# Interface replacements in an antibody Fv against a cytotoxic translational repressor

The target was the cytotoxic translational repressor of a toxin-antitoxin stability system from Actinomycetota.

Target sequence: MTWELTFLPEARDDLRALDGSQRLRVMKALAKVQTNPLPASEGGYGKPLGNKRMSQLSGLMKVKLKKDGIRIVYKVERVEHAMRVVVIGLRCDDEVYREALKRRESHGL

Starting Fv, with VH and VL each numbered sequentially: VH: QVQLVQSGAEVKKPGASVKVSCKASGYTSTSPVIHWVRQAPGQGLEWMGYINTETGRTKYNEKFRGKATMTSDTSASTAYMELSSLRSDDTAVYYCARDLSFFGAMAYWGQGTTVTVSS VL: DIVMTQSPSTLSASVGDRVTITCKASQDILFFVAWYQQKPGKAPKLLISDATSLQSGVPSRFSGSGSGTEFTLTISSLQPDDFATYFCQQYYTSPATFGQGTKLEIK

Folding the sequences together gives this model.
Amino acid sequence: MTWELTFLPEARDDLRALDGSQRLRVMKALAKVQTNPLPASEGGYGKPLGNKRMSQLSGLMKVKLKKDGIRIVYKVERVEHAMRVVVIGLRCDDEVYREALKRRESHGL
Amino acid sequence: QVQLVQSGAEVKKPGASVKVSCKASGYTSTSPVIHWVRQAPGQGLEWMGYINTETGRTKYNEKFRGKATMTSDTSASTAYMELSSLRSDDTAVYYCARDLSFFGAMAYWGQGTTVTVSS
Amino acid sequence: DIVMTQSPSTLSASVGDRVTITCKASQDILFFVAWYQQKPGKAPKLLISDATSLQSGVPSRFSGSGSGTEFTLTISSLQPDDFATYFCQQYYTSPATFGQGTKLEIK
């Protein structure tokens, strides 16, 4: 029961900006998470965002490619049975999360 | 079936500018990115950059930074490239091209626009 | 910038011949290579993407191979329509770059 993988337009731009090795590793990681993108507490691969310090991130999940320094932020769309990629970034956590919130607001997520 | 139709040939003097258009038609449900590629007479192909017509995001080959300006009008399904401060070595055929589903492989090409710069 | 070097620059061949055009990248680019055909006065036409994937509508006599730094385009049995200039192109990283071209001429 693989979930549908979708991207915000800005996240597709993020992916295009990576080099080919990085794009391949991101797509491989997403293919794995796509099999169960739910939070780990529900048996999935998802690592929830939105603790007491950053409650505005609630409902978003992260994937971190440590060796590449790449962070991926996505949202689970349970009704649509989809995972929607919001940000792919080489930036530090604060910058990636700030961008995720900006995109969340502009797309009504 | 995707078609890219470019504006007609231009003859310009040094110092002038030119704006080339590229109108897309047909189904384009996968990739909104338009590339610009130039080919000087008797020469190979040179990538100038792209514009994402959905987001407005551009990427320029550094060689053409400041020479080329890429814009788009989504309501008209048209991408534009403006060349400024023309010199004789800007004489070339300029192509627009669309990648559909993969990054940088250009599946559909316009017919080309010849820009001639002469005194 | 990644330099794409094609060989040979010019190739003379006869209808029915098998021909191979080689493209070398200045660094490892995995499989992010496209091949194009261009006839005089015409736009390039995409033949192959991702090193090996044949574009829809392209005859099966065309094939691509390679990975890493060395790539080949093969035409298994030349037809009259195949006499043209061929370009490889990398899209591993910006700026995208093309090989200098290989002109395939009738012998």
């Amino acid at each position: 029961m693989t979930w549908e993988l979708t991207f915000l337009p800005e996240a597709r731009d993020d992916l295009r900006a990576l080099d080919g090795s990085q794009r391949l590793r991101v797509m491989k990681a997403l293919a794995k998470v796509q099999t169960n993108p739910l939070p780990a507490s529900e048996g999935g691969y998802g690592k929830p965002l939105g603790n007491k310090r950053m409650s505005q991130l609630s409902g978003l999940m992260k994937v971190k490619l440590k060796k590449d320094g790449i962070r991926i932020v996505y949202k689970v769309e349970r009704v649509e049975h989809a995972m929607r990629v919001v940000v792919i970034g080489l930036r530090c956590d604060d910058e990636v999360y700030r961008e995720a919130l900006k995109r969340r607001e502009s797309h009504g997520l | 079936q995707v078609q890219l139709v470019q504006s007609g040939a231009e003859v310009k003097k040094p110092g002038a500018s030119v704006k080339v258009s590229c109108k897309a038609s047909g189904y384009t449900s996968t990739s909104p990115v338009i590339h610009w590629v130039r080919q000087a007479p008797g020469q190979g192909l040179e990538w100038m950059g792209y514009i994402n017509t959905e987001t407005g995001r551009t990427k320029y080959n550094e060689k053409f930074r400041g020479k080329a300006t890429m814009t788009s009008d989504t309501s008209a399904s048209t991408a534009y490239m403006e060349l400024s401060s023309l010199r004789s070595d800007d004489t070339a055929v300029y192509y627009c091209a669309r990648d559909l589903s993969f990054f940088g492989a250009m599946a559909y090409w316009g017919q080309g626009t010849t820009v001639t710069v002469s005194s | 910038d990644i330099v794409m070097t094609q060989s040979p620059s010019t190739l003379s061949a006869s209808v029915g011949d098998r021909v191979t055009i080689t493209c070398k990248a200045s660094q490892d680019i995995l499989f992010f290579v496209a091949w194009y055909q261009q006839k005089p006065g015409k736009a390039p036409k995409l033949l192959i993407s991702d090193a090996t994937s044949l574009q829809s509508g392209v005859p099966s006599r065309f094939s691509g191979s390679g990975s890493g730094t060395e790539f080949t385009l093969t035409i298994s049995s030349l037809q009259p329509d195949d006499f043209a200039t061929y370009f490889c192109q990398q899209y591993y990283t910006s700026p995208a770059t093309f090989g200098q071209g290989t002109k395939l001429e009738i012998k």

All structures and effects on binding described here were predicted by computation, and none was measured.

## Trial 1: phenylalanine for VH Tyr50, histidine for VH Phe102

In the predictions, phenylalanine in place of VH Tyr50, together with histidine in place of VH Phe102, appeared to compromise binding severely. Tyr50 had rested against target Arg16, which Phe102 only grazed. The variant had no reliable bound arrangement, and neither replacement could be blamed individually. The starting Fv remained the working design.

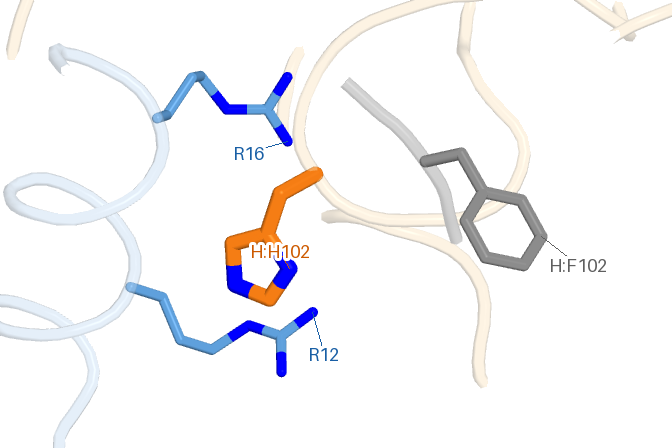
Histidine in place of VH Phe102 near target Arg12 and Arg16, with the old side chain gray, the new one orange and target residues blue. These views use one predicted model apiece and draw its polar contacts as dashes; some don't hold up in repeat predictions, and the text doesn't count them.

## Trial 2: arginine for VL Tyr92

With arginine in place of VL Tyr92, much of the predicted affinity was lost, and the replacement was dropped. This CDR-L3 tyrosine had lain across target Asp19, Gly20 and Ser21, with a backbone-to-backbone hydrogen bond to Gly20 and a hydrogen bond to Ser21. The variant could not be placed confidently. A flexible, charged chain was probably a poor substitute for a flat ring over these small residues.

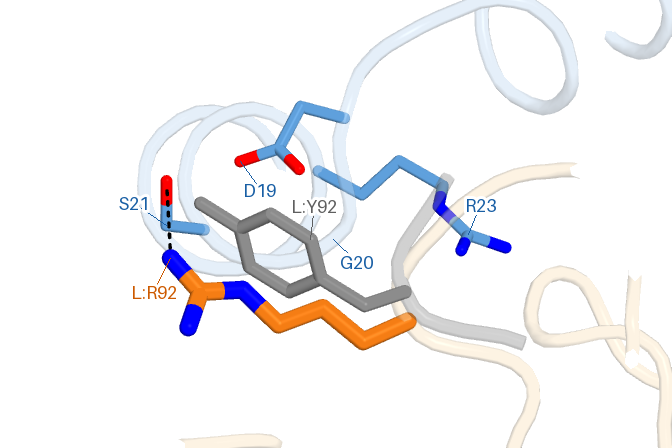
Arginine in place of VL Tyr92, with target Asp19, Gly20, Ser21 and Arg23.

## Trial 3: glutamine for VH Asp99

When glutamine stood in place of VH Asp99, the binder's modeled hold on the target loosened greatly. The aspartate, in CDR-H3, had formed a salt bridge with target Arg16, whereas the variant yielded no dependable complex. Glutamine can form hydrogen bonds but is uncharged, which suggested that Arg16 needed a negative charge nearby. The working design kept its aspartate.

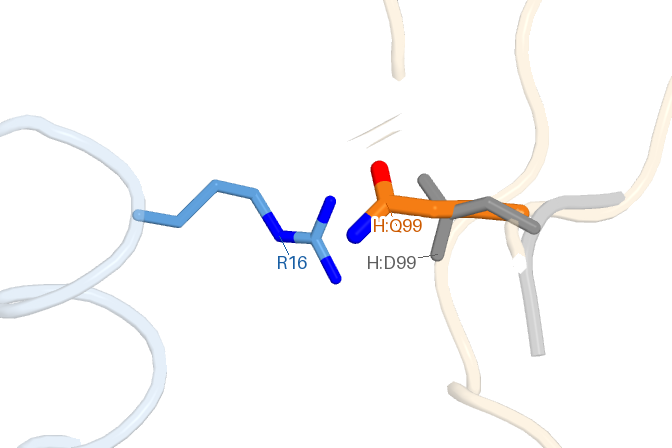
Glutamine in place of VH Asp99, with target Arg16.

## Trial 4: aspartate for VH Phe103

With aspartate in place of VH Phe103, predicted binding went down steeply. The ring had packed against target Leu15 and Arg23, and without it the binding geometry was uncertain. Although aspartate might in principle pair with an arginine, this site seemed to need nonpolar bulk against the leucine and the arginine's hydrocarbon stem. Phenylalanine was retained.

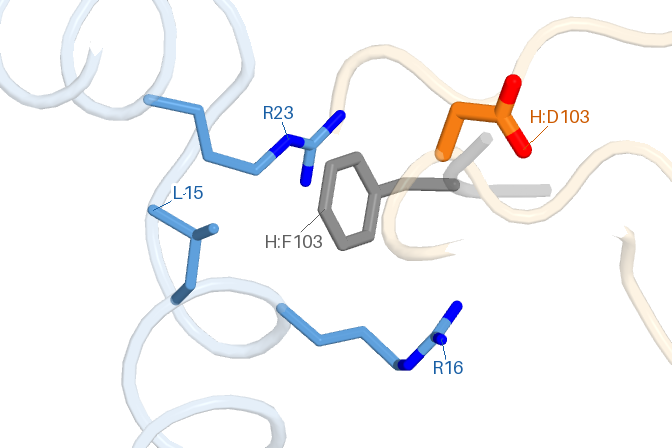
Aspartate in place of VH Phe103, with target Leu15, Arg16 and Arg23.

## Trial 5: isoleucine for VL Leu30, valine for VL Tyr92

Once isoleucine was put in place of VL Leu30 and valine in place of VL Tyr92, computed recognition of the target deteriorated sharply. Both original residues had touched target Ser21, and no trustworthy contacts emerged for their successors. Valine was probably too short to cover the same surface as tyrosine, although the isoleucine may also have contributed. Neither was kept.

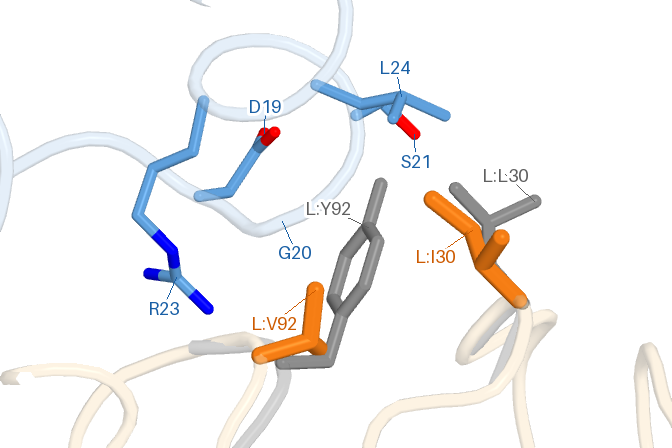
Valine in place of VL Tyr92 and isoleucine in place of VL Leu30, with target Asp19, Gly20, Ser21, Arg23 and Leu24.

## Trial 6: phenylalanine for VL Tyr92

According to the calculations, phenylalanine in place of VL Tyr92 appeared to weaken binding drastically, so tyrosine stayed. Only a hydroxyl group was removed, yet the Fv no longer settled convincingly on the target. An aromatic ring alone seemed insufficient. The hydroxyl may have supported the hydrogen bond to target Ser21.

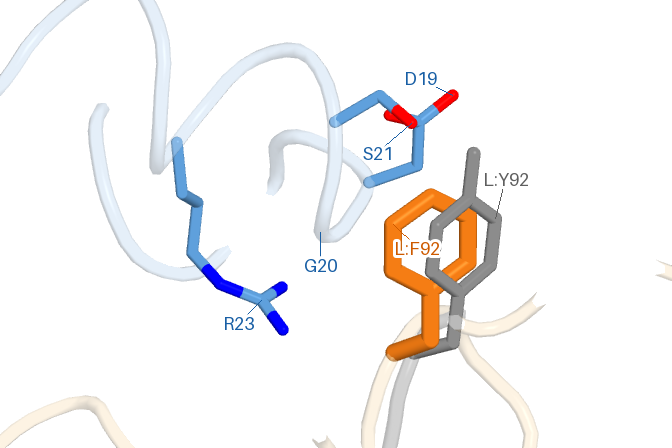
Phenylalanine in place of VL Tyr92, with target Asp19, Gly20, Ser21 and Arg23.

## Trial 7: arginine for VH Tyr50, phenylalanine for VH Gly104

As a result of arginine in place of VH Tyr50 and phenylalanine in place of VH Gly104, predicted affinity fell heavily, and both were discarded. Tyr50 had packed against target Arg16, while Gly104 had just reached it. Repulsion between arginines or crowding by the new ring was plausible, but no reliable structure was available to distinguish them.

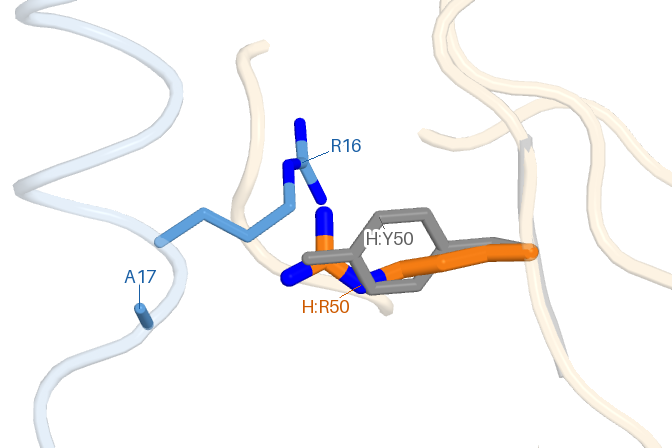
Arginine in place of VH Tyr50, with target Arg16 and Ala17.

## Trial 8: tryptophan for VH Thr55, isoleucine for VL Tyr92

With tryptophan present in place of VH Thr55 and isoleucine in place of VL Tyr92, the modeled hold became far looser. Thr55 had contacted target Pro9 and Asp13 and hydrogen-bonded to the latter. The variant's placement was unresolved. Tryptophan may have been too bulky, but losing Tyr92 could have sufficed, as the earlier single replacements suggested. The working design was unchanged.

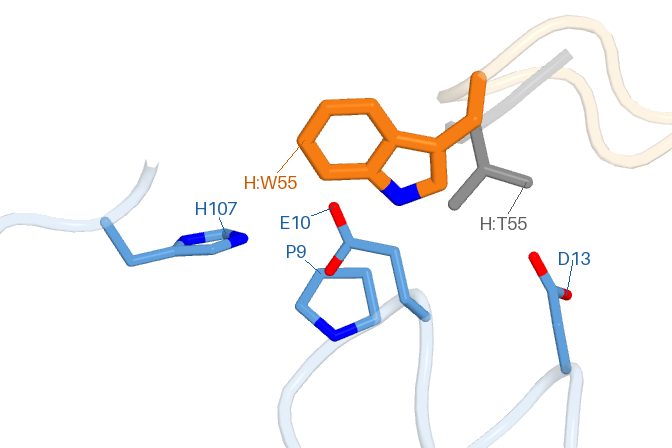
Tryptophan in place of VH Thr55, with target Pro9, Glu10, Asp13 and His107.

## Trial 9: isoleucine for VH Phe102, lysine for VL Thr93

With isoleucine in place of VH Phe102 and lysine in place of VL Thr93, predicted binding went up, and both entered the working design. Whereas the phenylalanine had only brushed target Arg16, the isoleucine packed against target Arg12 and Leu15. The lysine lay against target Asp19, which threonine had scarcely reached, and VL Tyr92 gained a backbone hydrogen bond to target Arg23.

The branched isoleucine may have fitted the helix surface better. The long, positive lysine plausibly suited the aspartate, although no salt bridge appeared. Their separate contributions were unknown.

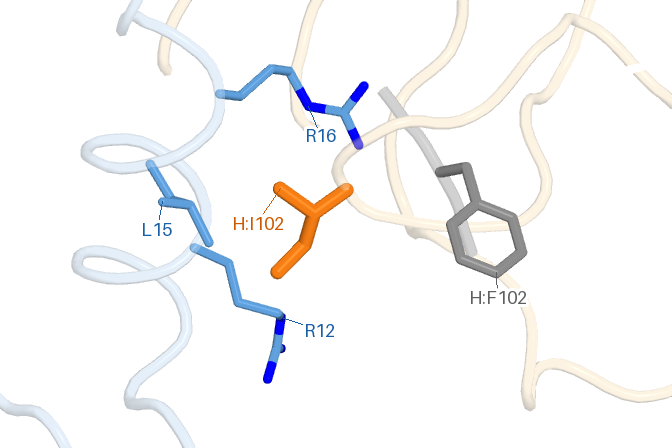
Isoleucine in place of VH Phe102, with target Arg12, Leu15 and Arg16.

## Trial 10: serine for VH Asn52

When serine was put in place of VH Asn52, computed recognition improved greatly, and the replacement was carried forward. Asparagine had both pressed against target Asp13 and hydrogen-bonded to it, while serine kept only the hydrogen bond. Elsewhere, VH Ile102 gained a backbone hydrogen bond to target Arg16. The smaller side chain may have relieved crowding at CDR-H2 and let the neighboring loops seat better on the helix.

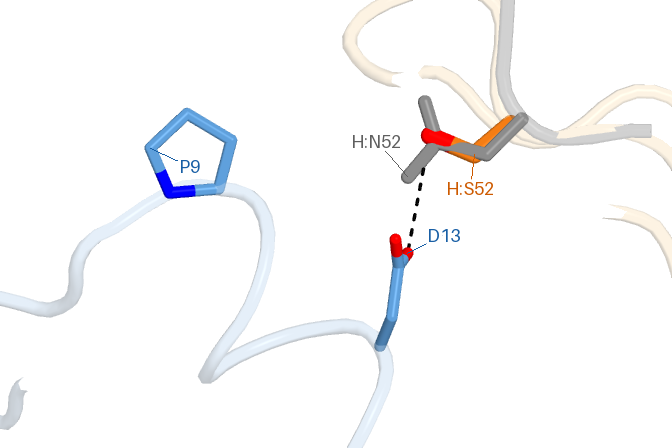
Serine in place of VH Asn52, with target Pro9 and Asp13.

## Trial 11: replacements at VH Tyr50, Ser101 and Phe103 and VL Phe31

This trial put proline in place of VH Tyr50, glycine in place of VH Ser101, asparagine in place of VH Phe103 and leucine in place of VL Phe31. In the predictions, the combination appeared to impair binding profoundly, and it was set aside. On the target, Tyr50 had covered Arg16, Phe103 had met Leu15 and Arg23, and Phe31 had met Leu24, while Ser101 had only skimmed Arg16. No credible complex remained. Removing so much aromatic surface was a likely cause, though proline and glycine could also have altered the backbone.

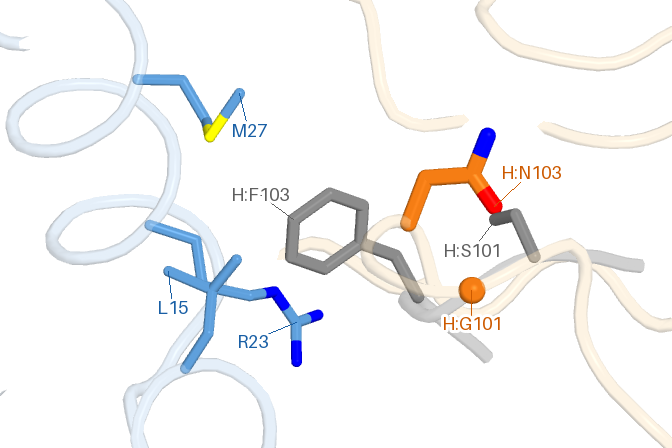
Asparagine in place of VH Phe103 and glycine in place of VH Ser101, with target Leu15, Arg23 and Met27.

## Trial 12: glutamine for VH Asp99

As a result of glutamine in place of VH Asp99, now tried in the updated working design, predicted affinity again dropped sharply, and the replacement was rejected. By this stage the aspartate made only marginal contact with target Arg16, so direct contacts did not explain why the variant lacked a dependable fit. Its charge may still have offset that of Arg16 at a distance.

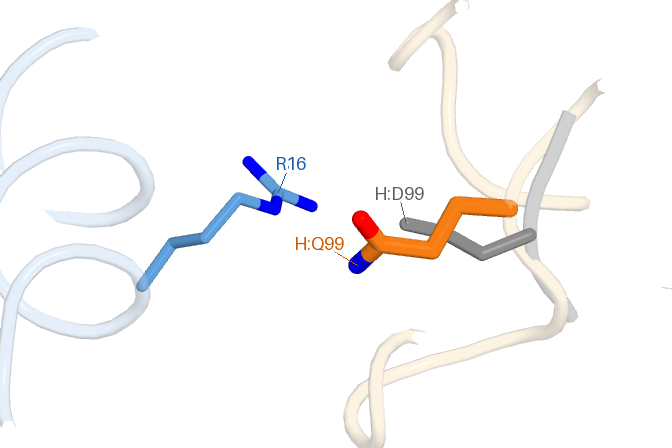
Glutamine in place of VH Asp99, shown with target Arg16.

## Trial 13: methionine for VH Ser31

When methionine stood in place of VH Ser31, the modeled hold stayed about the same. The serine, in CDR-H1, had hydrogen-bonded to target Arg16, whereas methionine made no persistent contact. VH Ile102 also lost its packing against target Arg12 and its backbone hydrogen bond to Arg16. These interactions were apparently dispensable, though the contacts did not reveal why. The working design kept serine.

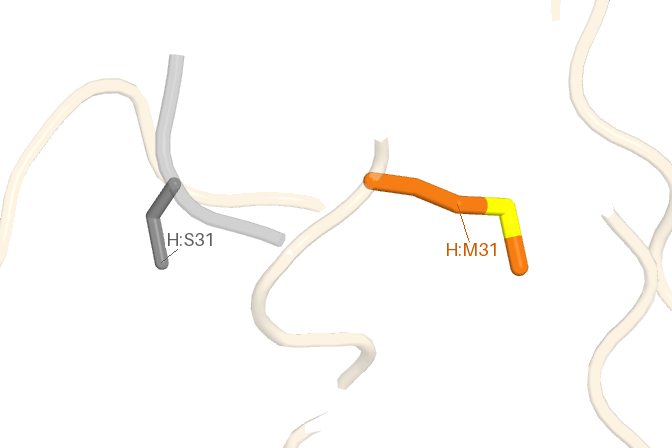
Methionine in place of VH Ser31, with no target residue close enough to be drawn.

## Trial 14: replacements at VH Ser31, Ile34, Arg57 and Asp99

Within VH, this trial put aspartate in place of Ser31, valine in place of Ile34, lysine in place of Arg57 and glutamine in place of Asp99. Predicted binding went up, and the whole set joined the working design.

Asp31 formed a salt bridge with target Arg16 where serine had offered a hydrogen bond, while Gln99 lost the aspartate's slight contact. Since glutamine alone had twice been very damaging, Asp31 had probably taken over as the acidic partner of Arg16. Lys57 still lay against target Asp13. It gave up the arginine's salt bridge with target Asp14 but also escaped a close approach to the like-charged target Arg103. Neither residue at VH position 34 touched the target steadily.

Elsewhere, VH Ile102 gained packing against target Arg16 but lost its backbone hydrogen bond there, VH Phe103 reached target Met27, and VH Ser52 lost its hydrogen bond to target Asp13. No single replacement could be credited with the improvement.

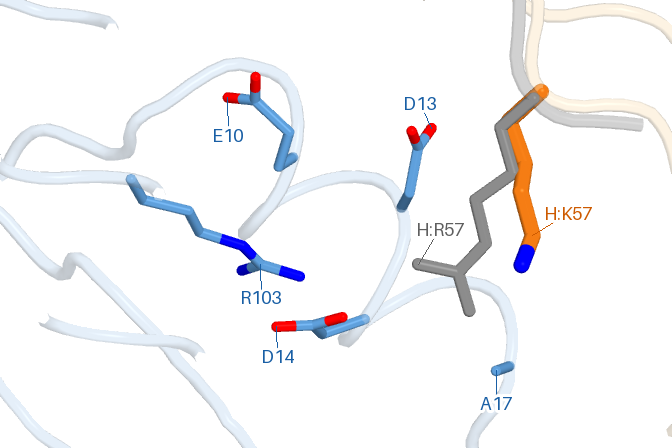
Lysine in place of VH Arg57, with target Glu10, Asp13, Asp14, Ala17 and Arg103.

## Trial 15: lysine for VL Tyr91

Once lysine was put in place of VL Tyr91, computed recognition continued essentially unaltered. Both residues made a backbone hydrogen bond to target Arg23, which probably explained why the side chain mattered little. The replacement was not adopted.

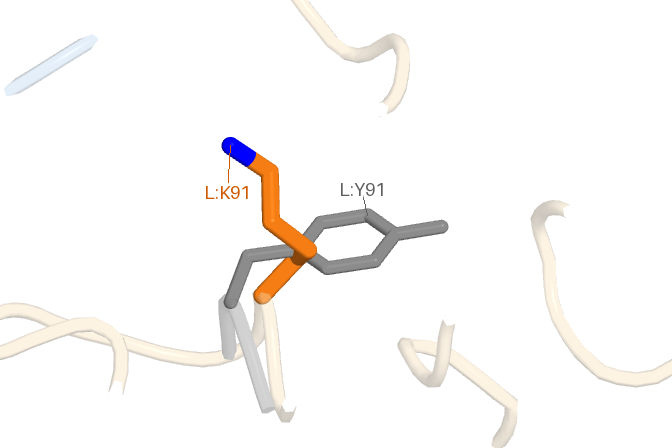
Lysine in place of VL Tyr91, with no target residue near enough to be drawn.

## The final design and what the predictions favored

The working design from trial 14 was the best overall, with far better predicted binding than the starting Fv. It had acquired VH Asp31, Val34, Ser52, Lys57, Gln99 and Ile102, together with VL Lys93.

Final sequence: VH: QVQLVQSGAEVKKPGASVKVSCKASGYTSTDPVVHWVRQAPGQGLEWMGYISTETGKTKYNEKFRGKATMTSDTSASTAYMELSSLRSDDTAVYYCARQLSIFGAMAYWGQGTTVTVSS VL: DIVMTQSPSTLSASVGDRVTITCKASQDILFFVAWYQQKPGKAPKLLISDATSLQSGVPSRFSGSGSGTEFTLTISSLQPDDFATYFCQQYYKSPATFGQGTKLEIK

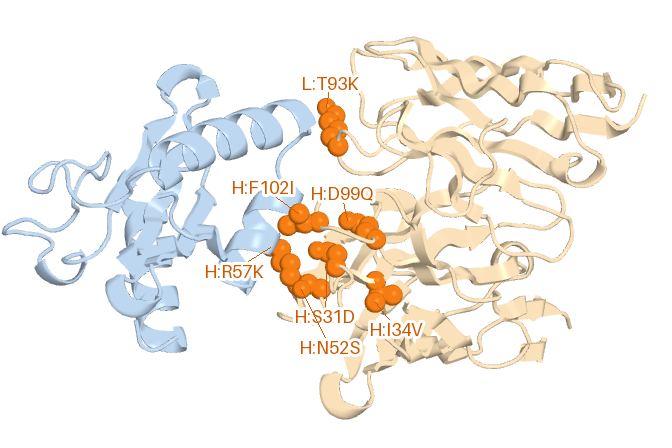
The final complex, with the target pale blue, the binder pale orange and side chains that differ from the start as orange spheres.

The predictions favored an acidic residue near target Arg16, supplied from VH position 31 or 99, with VH Val33 and Tyr50 packed against that arginine. They also favored nonpolar side chains at VH positions 102 and 103, where isoleucine and phenylalanine covered target Leu15 and its surroundings. Near target Asp13, the preferred design carried small polar residues, VH Ser52 and Thr55, while VH Glu54 paired with target Arg12.

In VL, the predictions favored tyrosine at position 92, over target Asp19 to Ser21, and even phenylalanine did not substitute for it. VL Phe31 and Phe32 supplied aromatic surface against target Leu24, and VL Lys93 met target Asp19, whereas VL position 91 tolerated a very different side chain.

The changes to avoid, on this computed evidence, were replacing VL Tyr92, putting an acid at VH position 103 and leaving target Arg16 without a nearby negative charge. Keeping VH Tyr50 also seemed prudent, although it was only ever replaced alongside other residues.